# Mutating a helical minibinder against a Pirellulaceae protein

A glutamate projects from a β-strand of the target, a carboxypeptidase regulatory-like domain-containing protein from Pirellulaceae, placing a negative charge beside a phenylalanine and a leucine. A 63-residue minibinder lies across this mixed surface. All structures and binding effects described here are model predictions, and experiments might show otherwise.

Target sequence: MKLNQSIVSVAMIAALASSSVGCSGRDSTLGQVTGILKLDGEPVPNVSIEFFPIQGRPSLARTNAEGKFVAYYLPNQTGAVAGTHRLEYEFAQAGPDDVKFERPKRRGRKPTSELVMSPSEIEVVAGEDNVFDINLIEQ

Starting binder: QEFYYWLRRIIRRWIRRLERKGYDDLAARFRRFLDDADGLENYEEAAQELFDAYVELVDILDQ

Backbone model:
């Protein structure tokens, strides 16, 4: 376990201001968060999703080519703190394995900025695999 | 690494939010931070610093 004392990590312990090193995998206060994002029933790739808890640090996810996401609590640790999370999203620029997806053309008249997430809040249960189907809908 | 560049894009979006709200001095600080992080050779270290900056940005703008 341990980042194998990548000695740099040890040297930064004081800078982390955590009295204990926050090692991945042993913090049962995190729940794993995965799911799929859809618009009109179609998976939506390359969307950044931000999970803002009432207390604690946020987690981040990005949907892949199949619209699936995994939330990251730290760059190399998946998960999110337990509790209610408010969700926000934004279409991200395409990456190496992204499809070209900007705005849904079948909606034509309106940019995606008028779409909202449903649900707009989720509940994360610590120590569990939390799976969510999230939809972008017009208000 | 891909995670690092993805995180840079998210942070730039939040910096633009700061600018739209008129927090230009704060936004400039985070832009300088991004430039400094881009100079790090260790992507794990850089990504951690970016994630910490992201958390700070969210806390500032979390309404």
């Amino acid at each position: 376990m341990k980042l194998n004392q990548s000695i740099v990590s040890v040297a930064m312990i004081a800078a982390l201001a955590s009295s204990s090193v926050g090692c991945s995998g042993r913090d049962s206060t995190l729940g794993q968060v995965t799911g799929i994002l859809k618009l009109d029933g179609e998976p939506v790739p390359n969307v950044s999703i931000e999970f803002f808890p009432i207390q604690g640090r946020p987690s981040l996810a990005r949907t892949n080519a199949e619209g699936k996401f995994v939330a990251y609590y730290l760059p190399n640790q998946t998960g999110a703190v337990a509790g209610t999370h408010r969700l926000e999203y934004e279409f991200a620029q395409a990456g190496p394995d992204d499809v070209k997806f900007e705005r849904p053309k079948r909606r034509g008249r309106k940019p995606t900025s008028e779409l909202v997430m449903s649900p707009s809040e989720i509940e994360v249960v610590a120590g569990e695999d939390n799976v969510f189907d999230i939809n972008l809908i017009e208000q | 690494q891909e995670f690092y560049y993805w995180l840079r894009r998210i942070i730039r979006r939040w910096i633009r939010r700061l600018e739209r709200k008129g927090y230009d001095d704060l936004a400039a600080r985070f832009r300088r931070f991004l430039d400094d992080a881009d100079g790090l050779e260790n992507y794990e270290e850089a990504a951690q610093e970016l994630f910490d900056a992201y958390v700070e940005l969210v806390d500032i703008l979390d309404q």

The glutamate is target E50. The site extends to the target's acidic E88 and E90 and to loops bearing R57, P58 and Y72 to P75, and the binder meets it with its first and third helices. Each trial mutates the best binder so far, called the template, and is compared with it.

## Trial 1: V58→I

Binder V58, in the third helix, rests against target F52 and P58. Predicted affinity is reduced after V58→I. The variant cannot be placed reliably on the target, perhaps because the extra carbon crowds a space that valine already fills.

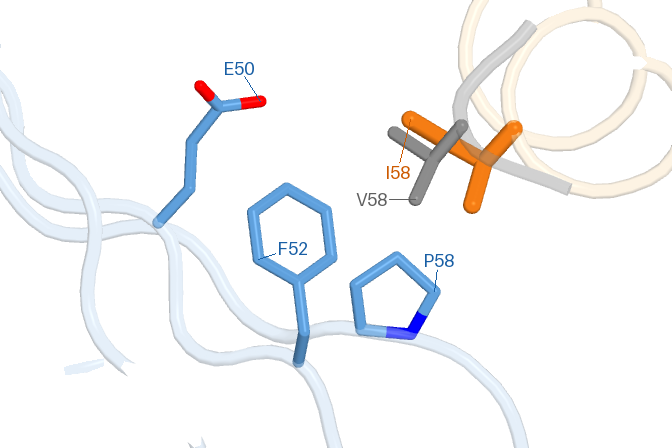
V58→I near target E50, F52 and P58, with the old side chain gray, the new one orange and target residues blue. Only one of the repeated predictions is pictured each time, with dashes for its possible hydrogen bonds; the discussion ignores those that don't recur across predictions.

## Trial 2: Y54→K

Binder Y54, in the third helix, hydrogen-bonds to target E50 and lies against E50, P58 and L60. With Y54→K, the predicted complex is far looser than the template's. No dependable arrangement emerges. Lysine could in principle pair with E50, but its flexible, charged chain is probably a poor substitute for a ring beside proline and leucine.

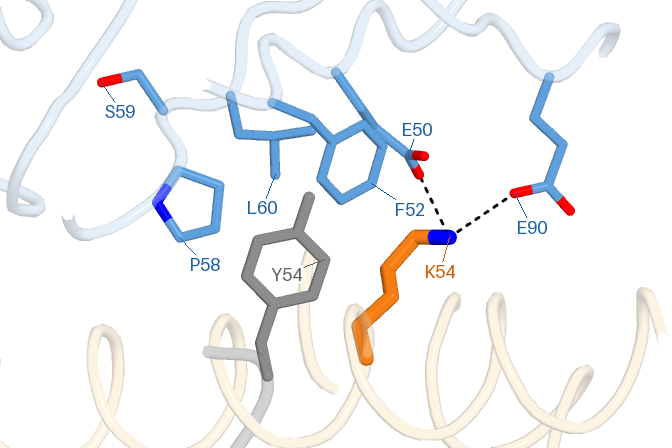
Y54→K among target E50, F52, P58 and L60.

## Trial 3: F3→N

Binder F3, early in the first helix, contacts target Y72 and P75. Relative to the template, F3→N is predicted to bind more weakly. Its placement is uncertain, and a short, polar amide presumably covers these two rings poorly.

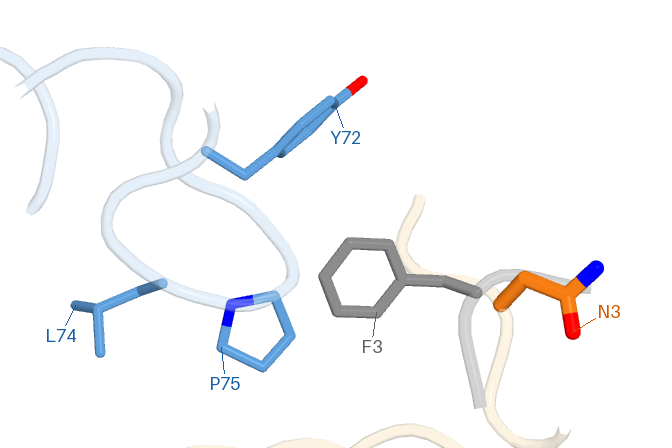
F3→N near target Y72, L74 and P75, with the variant laid onto the template's pose.

## Trial 4: A47→N

Binder A47, in the third helix, touches target P75. Introducing A47→N improves the computed affinity. Asparagine touches the same proline and may cover more of it, although the contacts offer no clear explanation. This variant becomes the template.

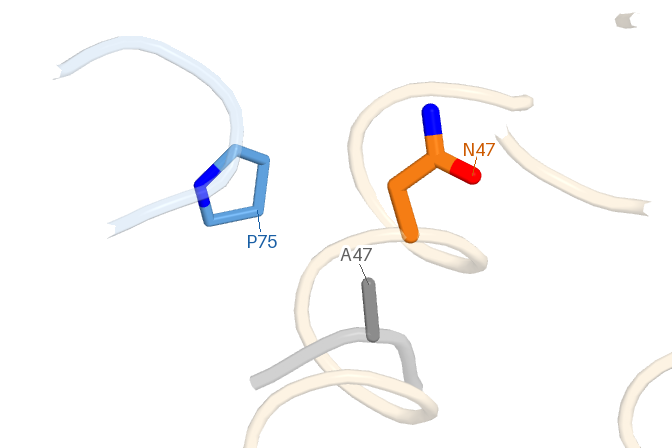
A47→N beside target P75.

## Trial 5: V58→I

V58→I is now made in the N47 template, where valine still meets target F52 and P58. Modelled affinity falls. This time isoleucine is seen touching both residues, so the extra bulk gains no new partner and may disturb the fit.

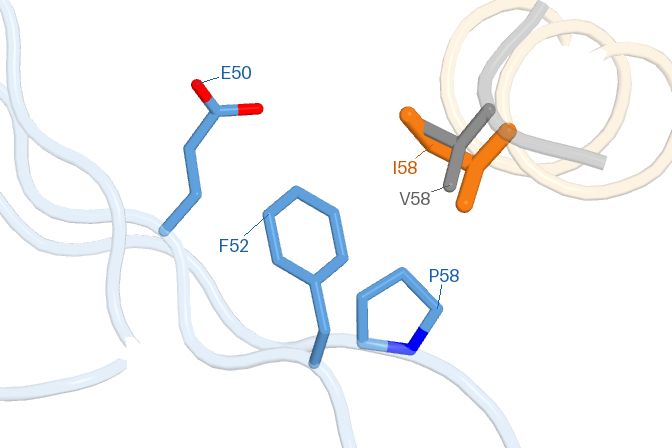
V58→I near target E50, F52 and P58.

## Trial 6: F3→M

F3→M replaces the binder ring that lies against target Y72 and P75. The resulting complex is predicted to be tighter than the template's. Methionine keeps both contacts while the binder repositions. Unlike asparagine it is long and nonpolar, and it may mould to the loop better than rigid phenylalanine. M3 is carried forward with N47.

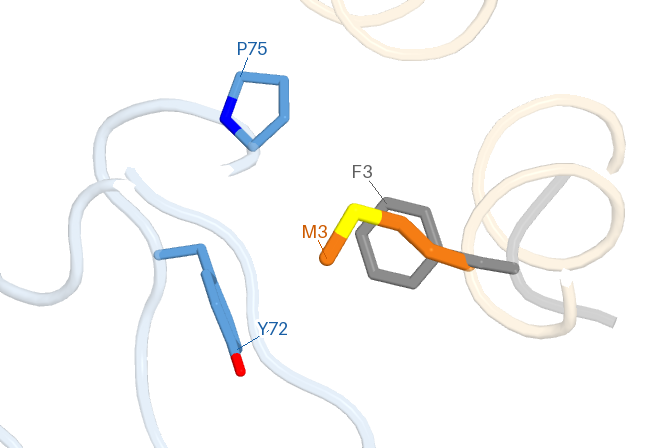
F3→M against target Y72 and P75.

## Trial 7: M3→S + R13→F + E49→M

Binder M3 contacts target Y72 and P75, while R13, also in the first helix, forms salt bridges with target E50, E88 and E90. Binder E49, in the third helix, has no lasting partner on the target. Against the template, M3→S + R13→F + E49→M is computed to be far weaker. No convincing complex is obtained. Losing both nonpolar cover and a complementary charge is a plausible cause, but the mutations cannot be weighed separately.

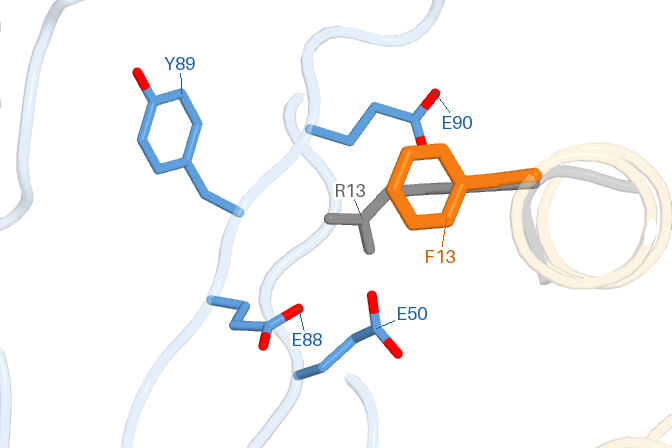
R13→F near target E50, E88 and E90, with the variant laid onto the template's pose.

## Trial 8: V58→I

In the template carrying M3 and N47, binder V58 again adjoins target F52 and P58. Introducing V58→I compromises the predicted affinity. Isoleucine retains both neighbours, but the binder moves. The same result in three backgrounds suggests that this position has little spare room.

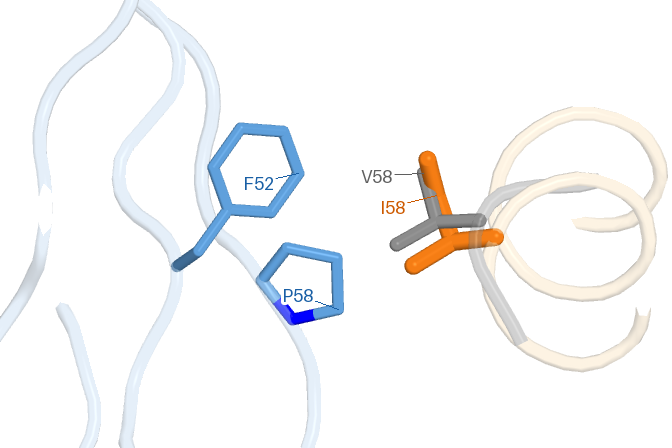
V58→I beside target F52 and P58.

## Trial 9: Y54→L

Y54→L removes the binder tyrosine that hydrogen-bonds to target E50 and covers P58 and L60. Expected affinity drops sharply. The binder has no well-defined placement. Leucine is nonpolar but cannot donate a side-chain hydrogen bond, whereas lysine can but lacks a broad nonpolar face, so the site seems to need tyrosine's combination.

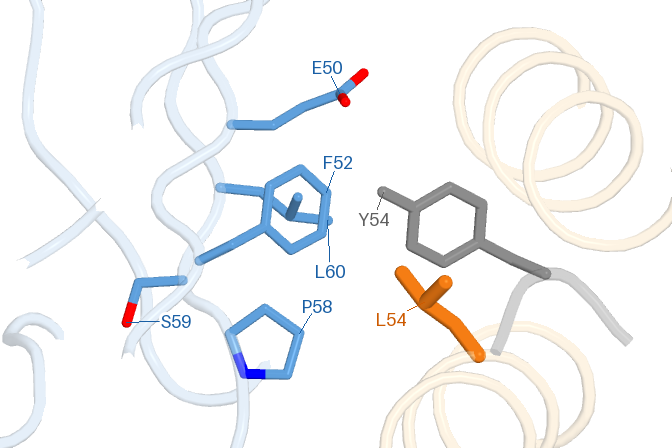
Y54→L among target E50, F52, P58 and L60.

## Trial 10: D62→S

Binder D62, at the end of the third helix, makes no persistent contact with the target. The complex bearing D62→S is predicted to be about as tight as the template's. Although the binder's placement changes, serine also stays clear of the target, which probably explains the indifference. The template retains D62.

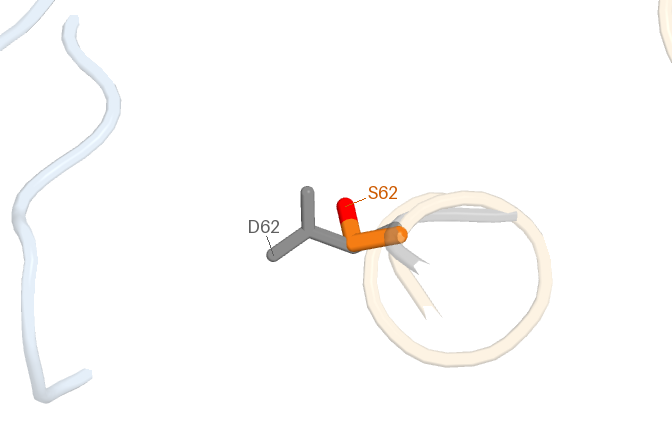
D62→S with the old binder laid onto the new pose and no target residue close enough to draw.

## Trial 11: L7→I

Binder L7, in the first helix, only grazes target L60. L7→I and the template are roughly equivalent in predicted binding. Isoleucine loses that touch, the binder moves, and the hydrogen bond from binder W6 to target S48 disappears. Neither contact appears essential, and the mutation is not kept.

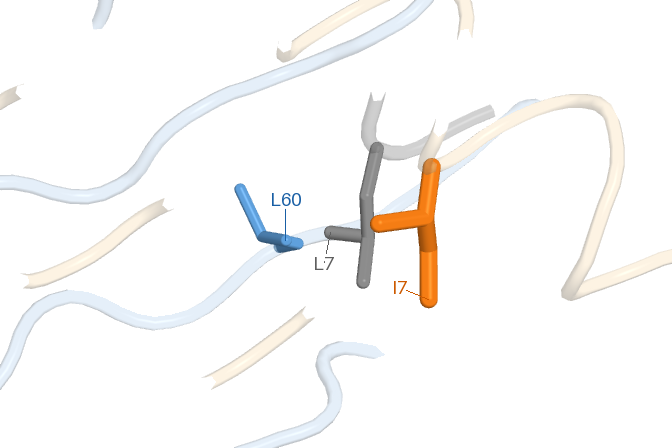
L7→I near target L60.

## Trial 12: R13→Y

Binder R13 pairs with target E50, E88 and E90 and also lies along E90. Introduced alone, R13→Y severely compromises the modelled affinity. In the rearranged complex tyrosine still touches E90, but the salt bridges are gone. This acidic cluster evidently calls for positive charge, an inference consistent with the earlier variant containing F13.

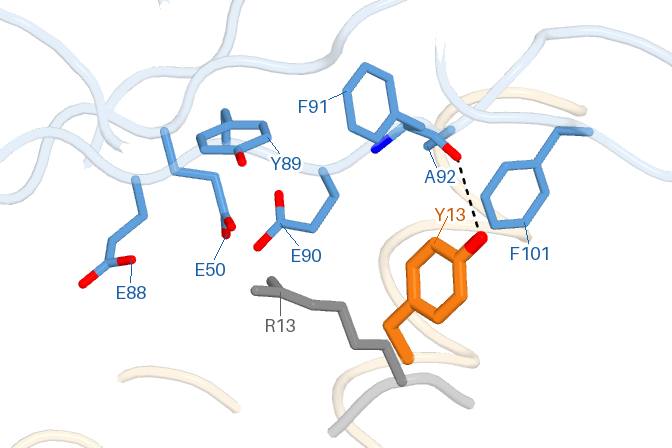
R13→Y near target E50, E88, Y89 and E90.

## Trial 13: V55→G

Binder V55, in the third helix, leans on target R57 and P58. Predicted affinity is essentially unchanged after V55→G. Glycine just brushes P58, and as the binder moves, its I10 leaves target S48 and its R13 releases target E88. The contacts do not explain why these losses cost so little. V55 stays in the template.

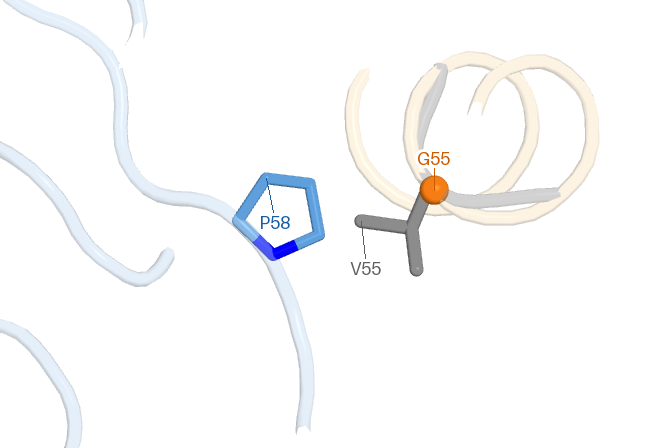
V55→G near target P58, with the old binder laid onto the new pose.

## Trial 14: E49→L

Binder E49 has no stable contact with the target. With E49→L, the computed complex is about as tight as before. The binder resettles, but leucine finds no regular partner either, so its nonpolar surface presumably goes unused. The template is unchanged.

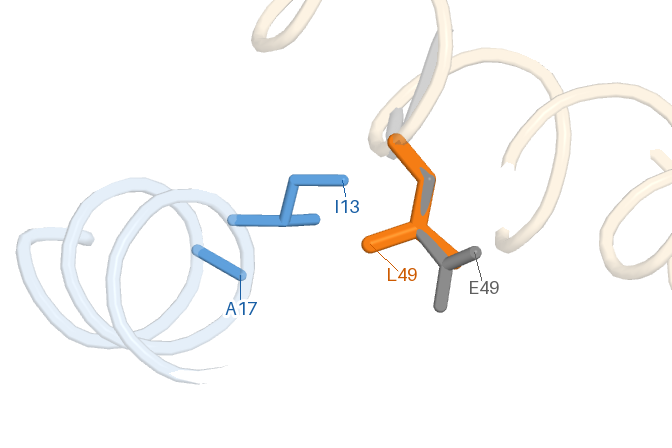
E49→L near target I13 and A17, with the old binder laid onto the new pose.

## Trial 15: W6→L + I10→K + E49→V

In the binder's first helix, W6 hydrogen-bonds to target S48 and spans L60, A61 and R62, while I10 contacts target S48 and L60. Binder E49 lies outside the interface. W6→L + I10→K + E49→V is predicted to be much weaker than the template.

Leucine only skims the tryptophan's former partners, and V49 stays unengaged. K10 leaves L60, hydrogen-bonds to S48 and forms salt bridges with target E50 and E90. The binder moves, and its W14 no longer lies against E50. The new charge pairs may fail to repay the lost nonpolar contact, though no single mutation can be blamed.

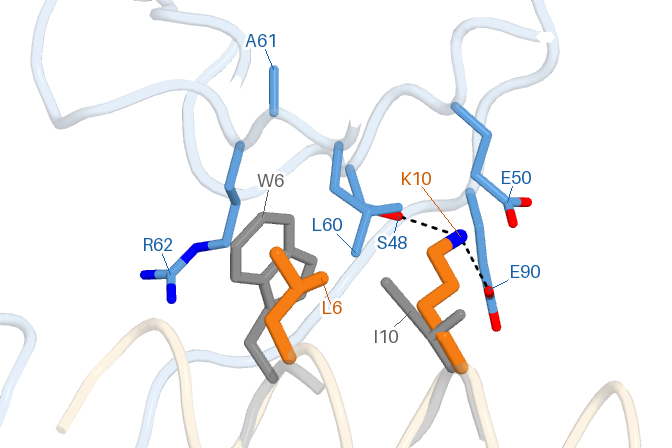
W6→L + I10→K near target S48, E50, L60, R62 and E90, with the old binder laid onto the new pose.

## Trial 16: F51→L

Binder F51, in the third helix, nestles among target L60, Y72, Y73, L74 and P75. Introducing F51→L lowers the expected affinity. In an altered orientation, leucine touches target R57, L74 and P75 but misses L60 and both tyrosines, and binder R13 parts from target E88. The smaller side chain probably underfills this hydrophobic patch.

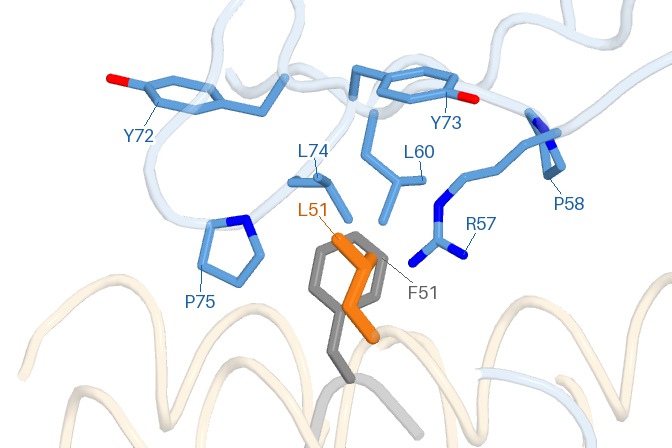
F51→L among target R57, L60 and Y72 to P75.

## Trial 17: F51→I

F51→I replaces the same binder ring between target L60 and the Y72 to P75 loop. Predicted affinity is greatly reduced. No trustworthy binding mode is found. Isoleucine, like leucine, lacks the ring's breadth, and its branching next to the backbone may further limit its reach and suit the helix less well.

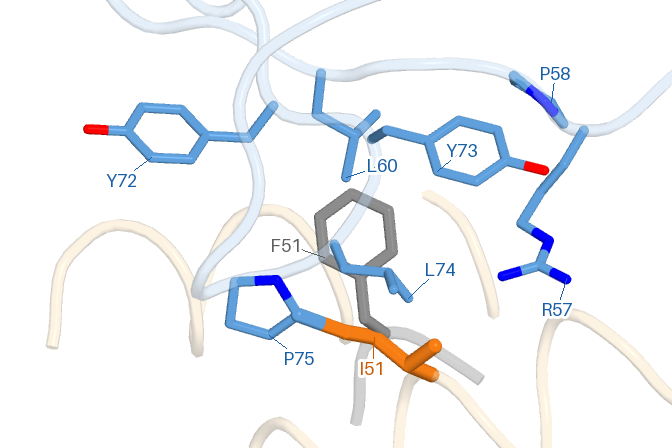
F51→I among target R57, L60 and Y72 to P75.

## Trial 18: D36→E

Binder D36, in the second helix, has no consistent contact with the target. The complex carrying D36→E is predicted to differ little in strength from the template's. Glutamate keeps the charge and remains unengaged. The binder moves and its R9 loses touch with target A92, apparently at little cost. The mutation is not adopted.

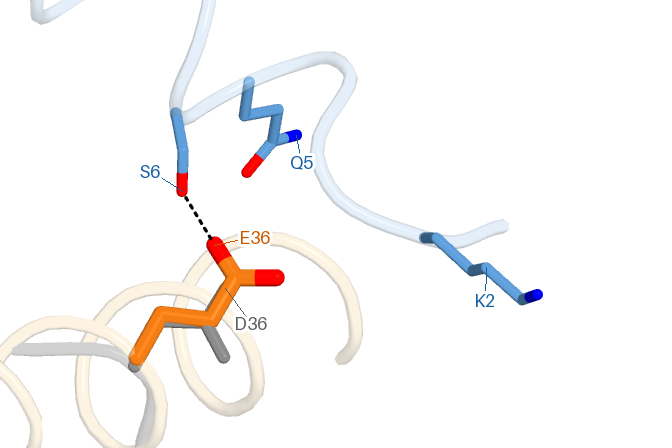
D36→E near target K2, Q5 and S6, with the old binder laid onto the new pose.

## Trial 19: R9→G + L40→I + D62→S

Binder R9, in the first helix, touches target A92 and hydrogen-bonds to the backbone of Q93. Binder L40, in a loop, and D62 have no lasting target contacts. Compared with the template, R9→G + L40→I + D62→S is predicted to bind more strongly.

None of the new residues engages the target steadily, and the repositioned binder loses the salt bridge from its D52 to target R57, so the contacts leave the gain unexplained. D62→S alone made little difference, and the other two mutations were never separated. All three are carried forward.

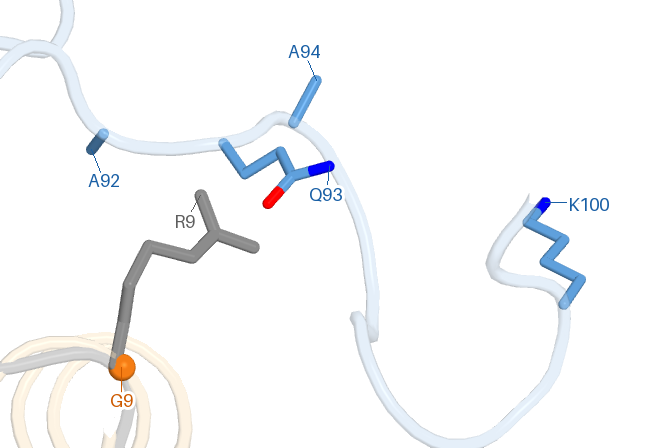
R9→G near target A92, Q93, A94 and K100.

## The resulting binder

The best design carries F3→M + R9→G + L40→I + A47→N + D62→S. Its predicted binding is far stronger than that of the starting binder, and its interface is modelled with confidence.

Final binder: QEMYYWLRGIIRRWIRRLERKGYDDLAARFRRFLDDADGIENYEEANQELFDAYVELVDILSQ

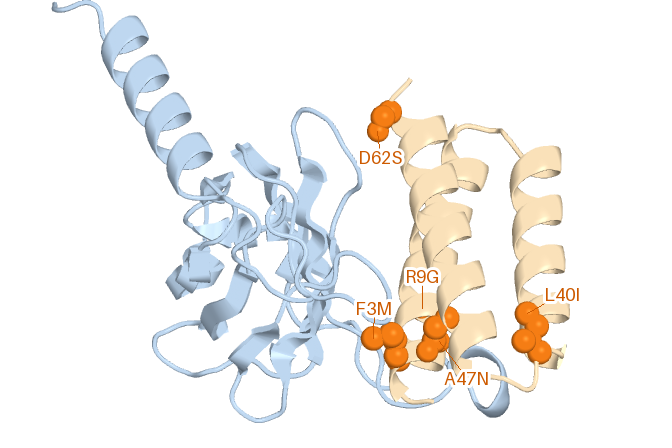
The final complex, with the target pale blue, the binder pale orange and side chains that differ from the start as orange spheres.

## What the target asks of a binder

The predictions favor a binder that answers target E50 with both charge and hydrogen bonds. Binder R13 pairs with the E50, E88 and E90 cluster, and Y54 bonds to E50 while covering target P58 and L60. Binder W14, bonded to E50, and R17, paired with E88, complete this region, although neither was mutated.

Around that polar centre, the predictions favor nonpolar side chains of the right shape: phenylalanine at binder position 51 for target L60 and the Y72 to P75 loop, flexible methionine at 3 for Y72 and P75, and compact valine at 58 for F52. Asparagine is preferred to alanine at 47, beside target P75. Binder W6 and I10 cover target S48 and L60 and seem worth keeping, though they were changed only together.

The modelled results argue against an uncharged ring at binder position 13, lysine or leucine at 54, leucine or isoleucine at 51, a small polar residue at 3, and isoleucine at 58. Positions 7, 36, 49, 55 and 62 tolerate the single mutations tried, with no predicted gain.